The target was the HPt domain-containing protein from Capnocytophaga.

Target sequence: MQQQSVIFHHVYKEFMDLYKETDHLINILKQKGHTEIATQLSDSIRYSAIGTEILMKIKHHLNEILKTPQNYDETIVSLAKSIENRITNAL

Starting minibinder sequence: MSMVDIYAEIVEKQARLADAASSLETLQRVLKETRVYQAGLAFDLARLSDQGLDWDRVESVVNRFQSVISLLRRKIKAAQ

Modelled complex:
Amino acid sequence: MQQQSVIFHHVYKEFMDLYKETDHLINILKQKGHTEIATQLSDSIRYSAIGTEILMKIKHHLNEILKTPQNYDETIVSLAKSIENRITNAL
Amino acid sequence: MSMVDIYAEIVEKQARLADAASSLETLQRVLKETRVYQAGLAFDLARLSDQGLDWDRVESVVNRFQSVISLLRRKIKAAQ
Repeated sequence: MQQQSVIFHHVYKEFMDLYKETDHLINILKQKGHTEIATQLSDSIRYSAIGTEILMKIKHHLNEILKTPQNYDETIVSLAKSIENRITNAL
Repeated sequence: MSMVDIYAEIVEKQARLADAASSLETLQRVLKETRVYQAGLAFDLARLSDQGLDWDRVESVVNRFQSVISLLRRKIKAAQ
């Protein structure tokens, strides 16, 4: 349970938050009508073979959002920057 | 082939690269690549945690990644 893997806990916790933030961004994008990019992000998670591929695809799509930040709410841009930075630091 | 089996295969490849590498540049490149795969594994574990993972096998693979990363860091330190 709690102490079974101290190493596992450190690595897992860092990326559990990243996954949850990405899912949150996808939901906001859908709610705000950005359906195409939201689908691209969810497809990256659903149809990739492993998490390394997922992270690279998410980073790509977040950079597309950040190229035209004027098309998105400030909350979307802030989340996209935060998630992209965390992926870049891990990659 | 399960997600965990994919990472088990990857970490054994990284172990062979870590063992063969001798130059600082190669060691640093292999370390960076191995950490990227470790991050991918962590992301997958978060994503798939409720899907009946074989946690004994997960722990074995996680520990193997750490062992390879520790080896690379020791070799990098020795090469500086």

All structures and outcomes described here came from computational prediction, and none was measured.

## Candidate 1: Arg47→Lys

Arg47, on the binder's second helix, lay against target Tyr19, Ile45 and Ile54. Lysine was assessed in its place, and the predicted verdict was a loss relative to the starting design. No reliable binding pose emerged, suggesting that positive charge alone could not replace arginine's reach and flat guanidinium group.

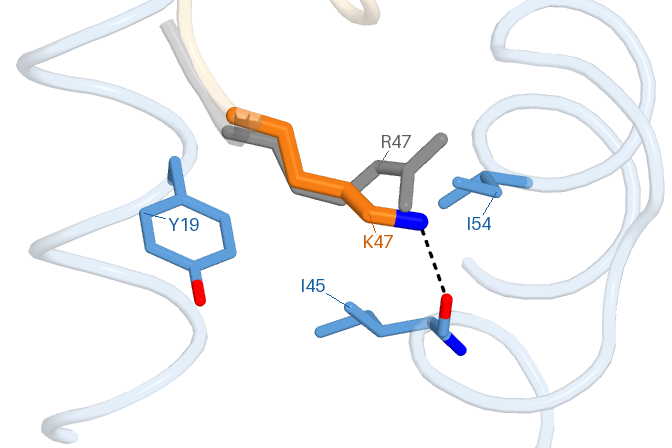
Arg47→Lys beside target Tyr19, Ile45 and Ile54, with the old side chain gray, the new one orange and target residues blue. In every panel, a dashed line is a polar contact in that particular model; the text counts only contacts that most of the models share.

## Candidate 2: Arg47→Asp and Gln66→Arg

The same arginine became aspartate, while binder Gln66, a third-helix residue without stable target contact, became arginine. The prediction flagged a possible loss of affinity. The binder's placement was uncertain. A short acid probably suited the largely nonpolar patch poorly, although neither substitution was tested alone.

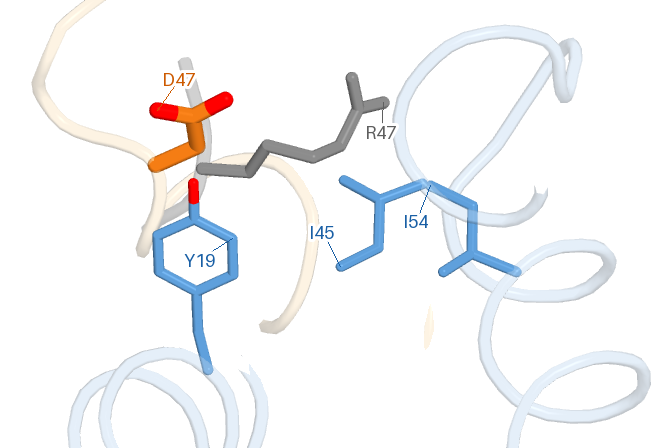
Arg47→Asp, superimposed on the earlier pose, with target Tyr19, Ile45 and Ile54.

## Candidate 3: Asp44→Trp

Binder Asp44, on the second helix, touched target Ile50 and hydrogen-bonded to the backbone of Gly51. The tryptophan variant was predicted to bind far worse. It could not be positioned with confidence, perhaps because the bulky indole crowded the site and could not accept that hydrogen bond.

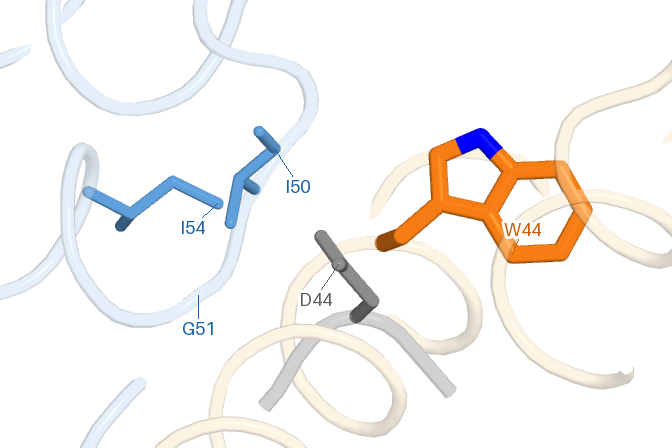
Asp44→Trp with target Ile50, Gly51 and Ile54.

## Candidate 4: Ala42→Met and Ala46→Tyr

Two alanines on the binder's second helix were enlarged: Ala42, which met target Val11 and Phe15, and Ala46, which met target Met16. The computed effect was strongly unfavorable. No dependable complex resulted. Crowding against the target helix was plausible, but this pair alone could not identify the position responsible.

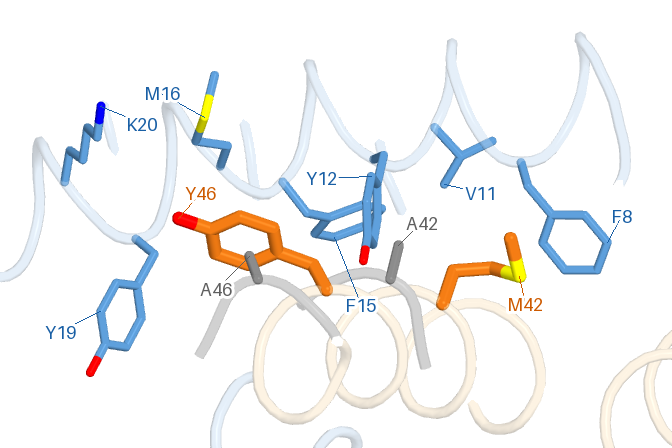
Ala42→Met and Ala46→Tyr with target residues including Val11, Phe15 and Met16.

## Candidate 5: Arg35→His and Leu45→Ser

On the same binder helix, Arg35 grazed target Ala90 and Leu45 rested on target Tyr12. With histidine and serine in their respective places, the predicted verdict was a loss. The pose was unresolved, so contacts could not explain the result or divide it between the substitutions.

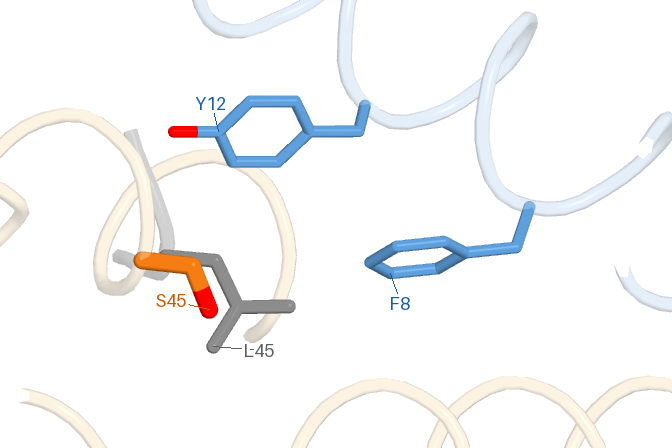
Leu45→Ser with target Phe8 and Tyr12.

## Candidate 6: Tyr7→Arg

Tyr7, on the binder's first helix, leaned on target Ile50 and hydrogen-bonded to the Gly51 backbone. Arginine here was flagged for a predicted loss of affinity. No convincing pose was found, and a flexible, charged side chain may have covered the isoleucine less well than a ring.

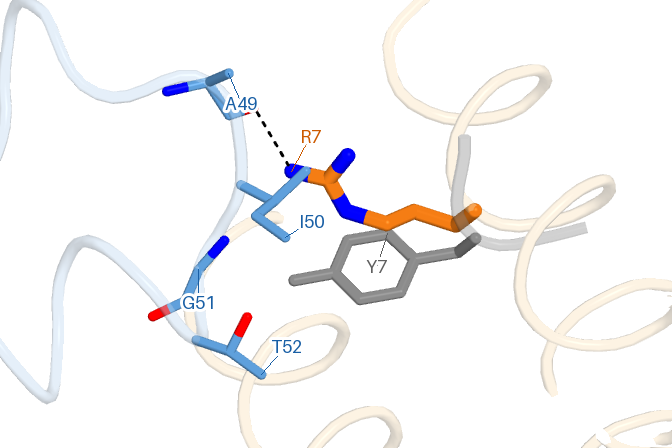
Tyr7→Arg with target Ala49, Ile50, Gly51 and Thr52.

## Candidate 7: Asp44→Leu

Leucine replaced binder Asp44 beside target Ile50 and Gly51. This variant was expected to bind worse. Like the tryptophan variant, it lacked a trustworthy pose, suggesting that the target loop needed a hydrogen-bond partner here more than extra hydrophobic surface.

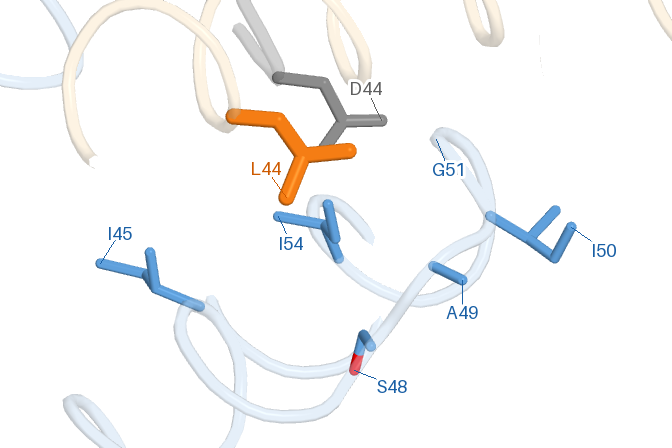
Asp44→Leu with target residues including Ile50, Gly51 and Ile54.

## Candidate 8: Val36→Phe and Arg47→Tyr

Aromatic residues replaced binder Val36, which touched target Leu91 from the second helix, and binder Arg47, at the target's Tyr19 patch. The modelled effect was highly unfavorable. The binding arrangement remained undefined. Either ring might have been hard to accommodate, and losing arginine probably contributed.

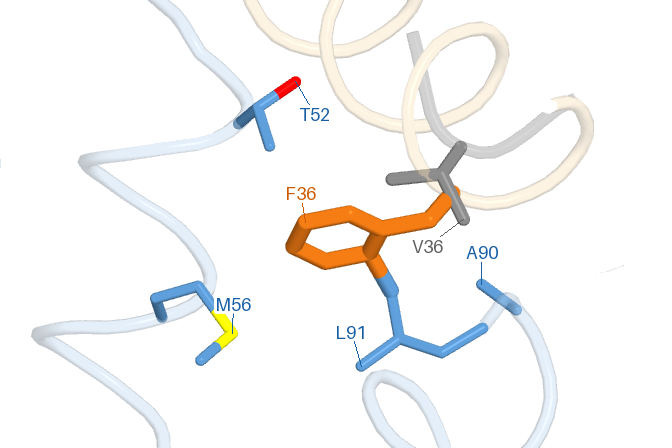
Val36→Phe with target Thr52, Met56, Ala90 and Leu91.

## Candidate 9: Asn63→Ile

Asn63, on the binder's third helix, only brushed target Ile7. For isoleucine, the predicted verdict was neutral, and the substitution was not kept. The new side chain reached target Gln4, but a hydrophobic contact with this polar loop residue apparently added little.

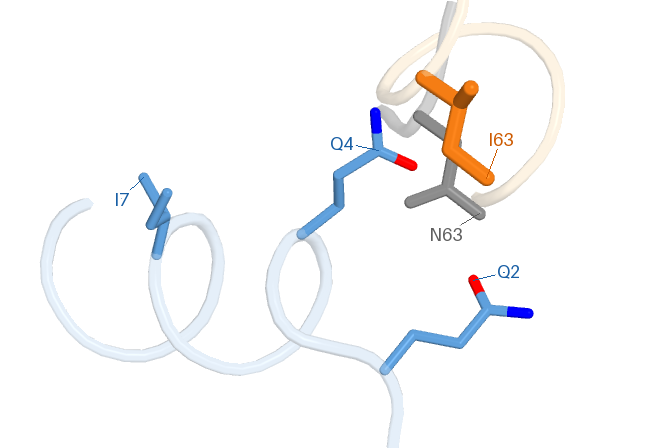
Asn63→Ile with target Gln2, Gln4 and Ile7.

## Candidate 10: Tyr37→Thr

Binder Tyr37 extended from the second helix onto target Thr52. With threonine there, the calculation flagged a possible drop in affinity. The shorter side chain scarcely reached Thr52, so lost packing was the likely cause.

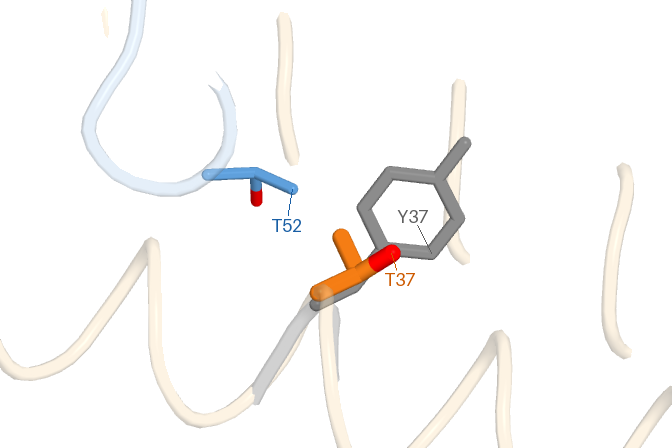
Tyr37→Thr with target Thr52.

## Candidate 11: Phe43→Ser

Phe43, on the binder's second helix, sat among target Leu18, Tyr19, Ile54 and Leu55. The serine variant was predicted to bind worse, leaving the starting sequence as the best design so far. Serine touched target Phe15 and Leu55 and hydrogen-bonded to Tyr19, but this apparently could not compensate for removing a ring from a hydrophobic pocket. Binder Ala39 and Trp55 also lost contact with target Phe15 and Phe8, respectively.

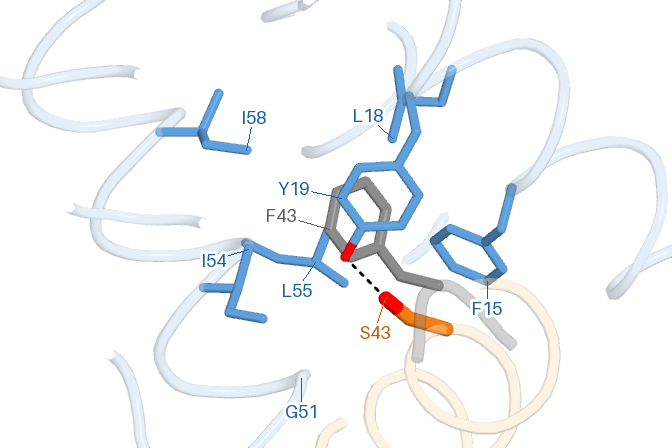
Phe43→Ser with target residues including Phe15, Leu18, Tyr19, Ile54 and Leu55.

## Candidate 12: Ala42→Met

Binder Ala42, facing target Val11 and Phe15, became methionine with no accompanying change. The computed effect was strongly favorable, and this became the best design so far. Methionine kept both contacts and added target Phe8 and Tyr12, its flexible chain probably filling space that alanine had left empty. Binder Lys32 gained a hydrogen bond to the target's Leu91 backbone, and binder Ser49 gained one to target Tyr12. In hindsight, this implicated Ala46→Tyr in candidate 4.

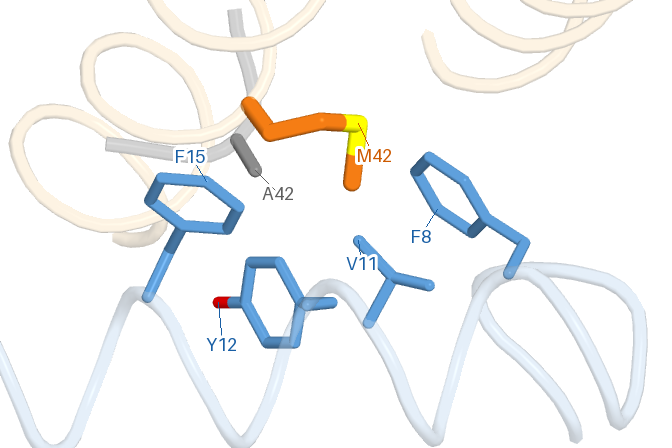
Ala42→Met with target Phe8, Val11, Tyr12 and Phe15.

## Candidate 13: Arg47→Val

With Met42 carried forward, binder Arg47 contacted target Tyr19 and Ile54. Valine was assessed there, and the predicted verdict was a loss. It touched target Tyr19 and Ile45 but not Ile54, while binder Tyr37 lost its packing against target Thr52 and binder Ser49 its bond to target Tyr12. Arginine's length and head group again seemed to matter.

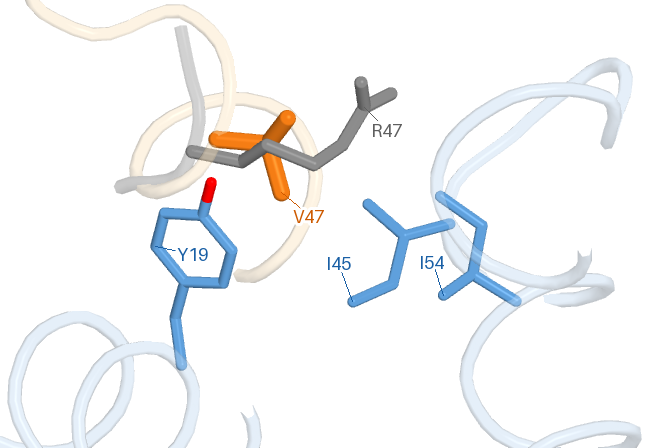
Arg47→Val with target Tyr19, Ile45 and Ile54.

## Candidate 14: Tyr37→Gln and Met42→Ile

Binder Tyr37 now lay against target Ile50 and Thr52, while binder Met42 spanned target Phe8, Val11, Tyr12 and Phe15. Their replacement by glutamine and isoleucine was flagged for a large predicted loss of affinity. Glutamine traded packing for a hydrogen bond to Thr52, and the shorter, branched isoleucine kept only Val11 and Phe15. Reduced hydrophobic coverage was a likely cause, though each substitution's share was unknown.

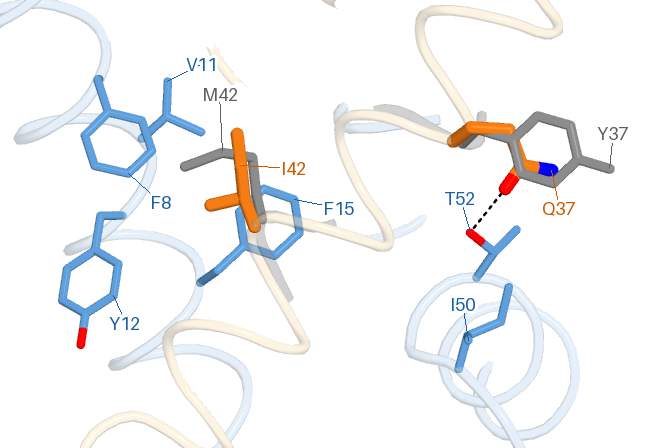
Tyr37→Gln and Met42→Ile with target Phe8, Val11, Tyr12, Phe15, Ile50 and Thr52.

## Candidate 15: Ala39→Val and Leu45→Ser

On the binder's second helix, Ala39 fitted against target Phe15 and Ala90, and Leu45 against target Tyr12. The variant with valine and serine was expected to bind far worse. Valine added target Leu91, serine hardly met Tyr12, and binder Phe43 lost target Leu18. Valine may have wedged the surfaces apart, but its effect was not isolated.

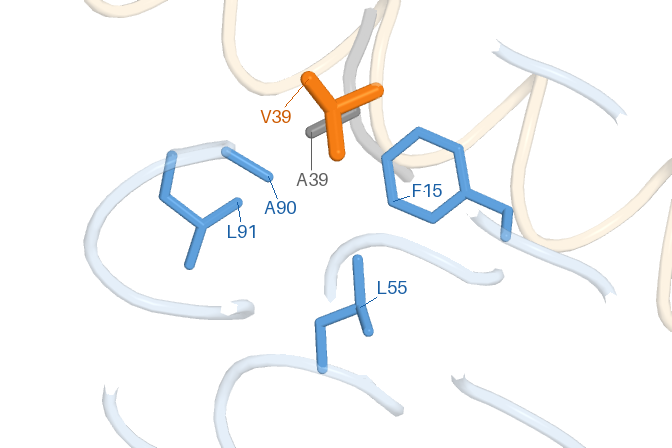
Ala39→Val with target Phe15, Leu55, Ala90 and Leu91.

## Candidate 16: Tyr7→Phe and Val62→Lys

Binder Tyr7, at target Ile50 and Gly51, became phenylalanine, and binder Val62, which touched target Phe8 from the third helix, became lysine. The modelled effect was favorable, and both were carried forward. Phenylalanine kept Ile50 without the Gly51 hydrogen bond, suggesting that the hydroxyl was dispensable, while lysine kept Phe8, presumably through its methylene groups. Binder Ala39 and Met42 lost target Ala90 and Tyr12, respectively. These contacts did not explain the gain, and neither substitution could be credited alone.

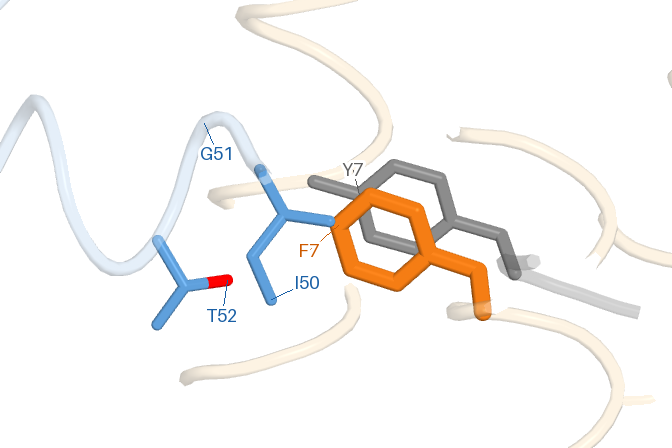
Tyr7→Phe with target Ile50, Gly51 and Thr52.

## Candidate 17: Leu45→Ala

In the best design so far, binder Leu45 only skimmed target Tyr12. For alanine, the predicted verdict was a gain, and it was retained. Its own contact remained marginal, but binder Ala39 and Met42 recovered target Ala90 and Tyr12, and binder Trp55 reached target Met1. A small, helix-favoring residue may have let its neighbors settle closer.

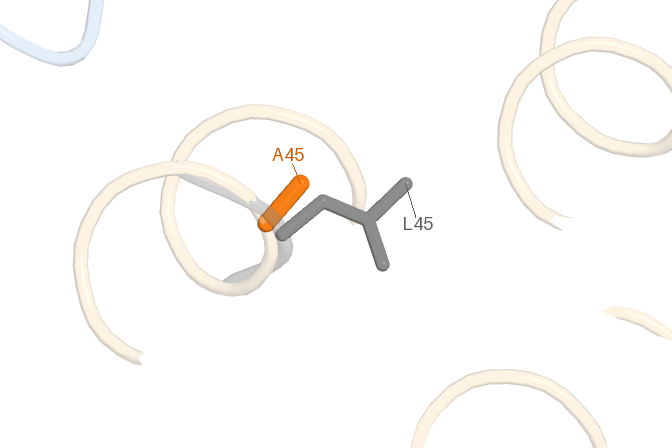
Leu45→Ala, with no target residue near enough to be drawn.

## Candidate 18: Arg35→Val

Binder Arg35 now hydrogen-bonded to the backbone of Leu91, the target's last residue. Valine in its place was flagged for a steep fall in predicted affinity. No reliable pose remained, plausibly because a short, nonpolar side chain could not secure the target's C-terminus.

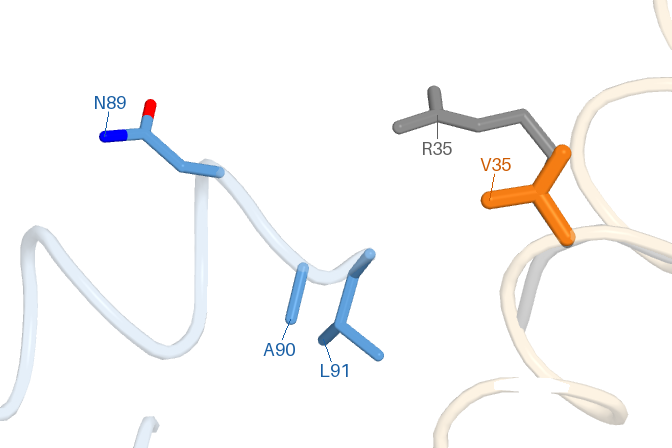
Arg35→Val, superimposed on the earlier pose, with target Asn89, Ala90 and Leu91.

## Candidate 19: Glu59→Gln

Glu59, on the binder's third helix, lay against target Gln4 and Phe8 and hydrogen-bonded to both the backbone and side chain of Ser5. The glutamine variant was predicted to bind far worse. Of those contacts only Phe8 survived, and binder Trp55 and Lys62 lost target Met1 and Val11, respectively. A carboxylate accepts hydrogen bonds through both oxygens, an arrangement the neutral amide probably could not reproduce.

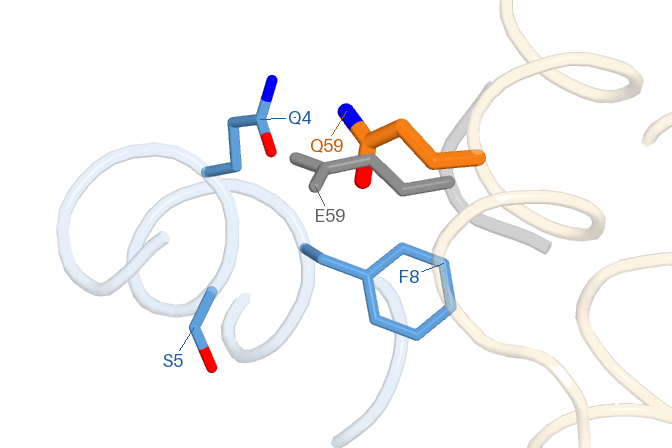
Glu59→Gln with target Gln4, Ser5 and Phe8.

## The resulting design

Candidate 17 was the best overall. It carried Tyr7→Phe, Ala42→Met, Leu45→Ala and Val62→Lys, had a confidently modelled interface, and was predicted to bind far better than the starting design.

Final sequence: MSMVDIFAEIVEKQARLADAASSLETLQRVLKETRVYQAGLMFDAARLSDQGLDWDRVESVKNRFQSVISLLRRKIKAAQ

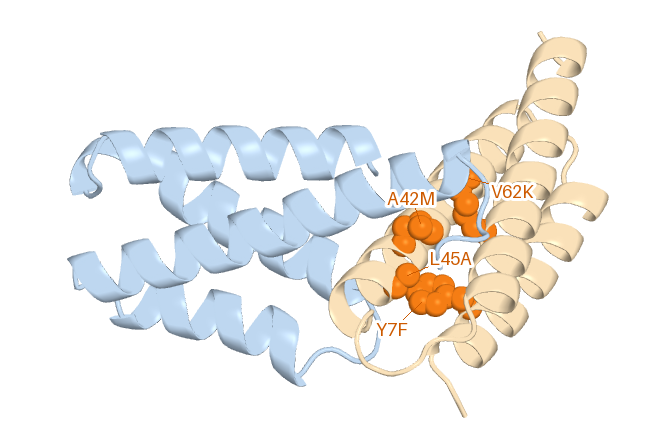
The final complex, with the target pale blue, the binder pale orange and side chains that differ from the start as orange spheres.

The predictions favored a hydrophobic center on the binder's second helix: a long, flexible Met42 across target Phe8, Val11, Tyr12 and Phe15, and an aromatic Phe43 between target helices. Around it they favored alanine at binder position 45 and, on evidence from paired substitutions, at 39 and 46. Aromatic rings at binder positions 7 and 37 suited target Ile50 and Thr52.

At the edges, they favored specific charged binder residues: Arg35, Asp44 and Glu59 bonding to the target backbone at Leu91, Gly51 and Ser5, respectively, and Arg47 lying along target Tyr19 and Ile54. They disfavored replacing these residues, even with close analogues at 47 and 59, exchanging the rings for polar side chains, and adding bulk at 39 or 46.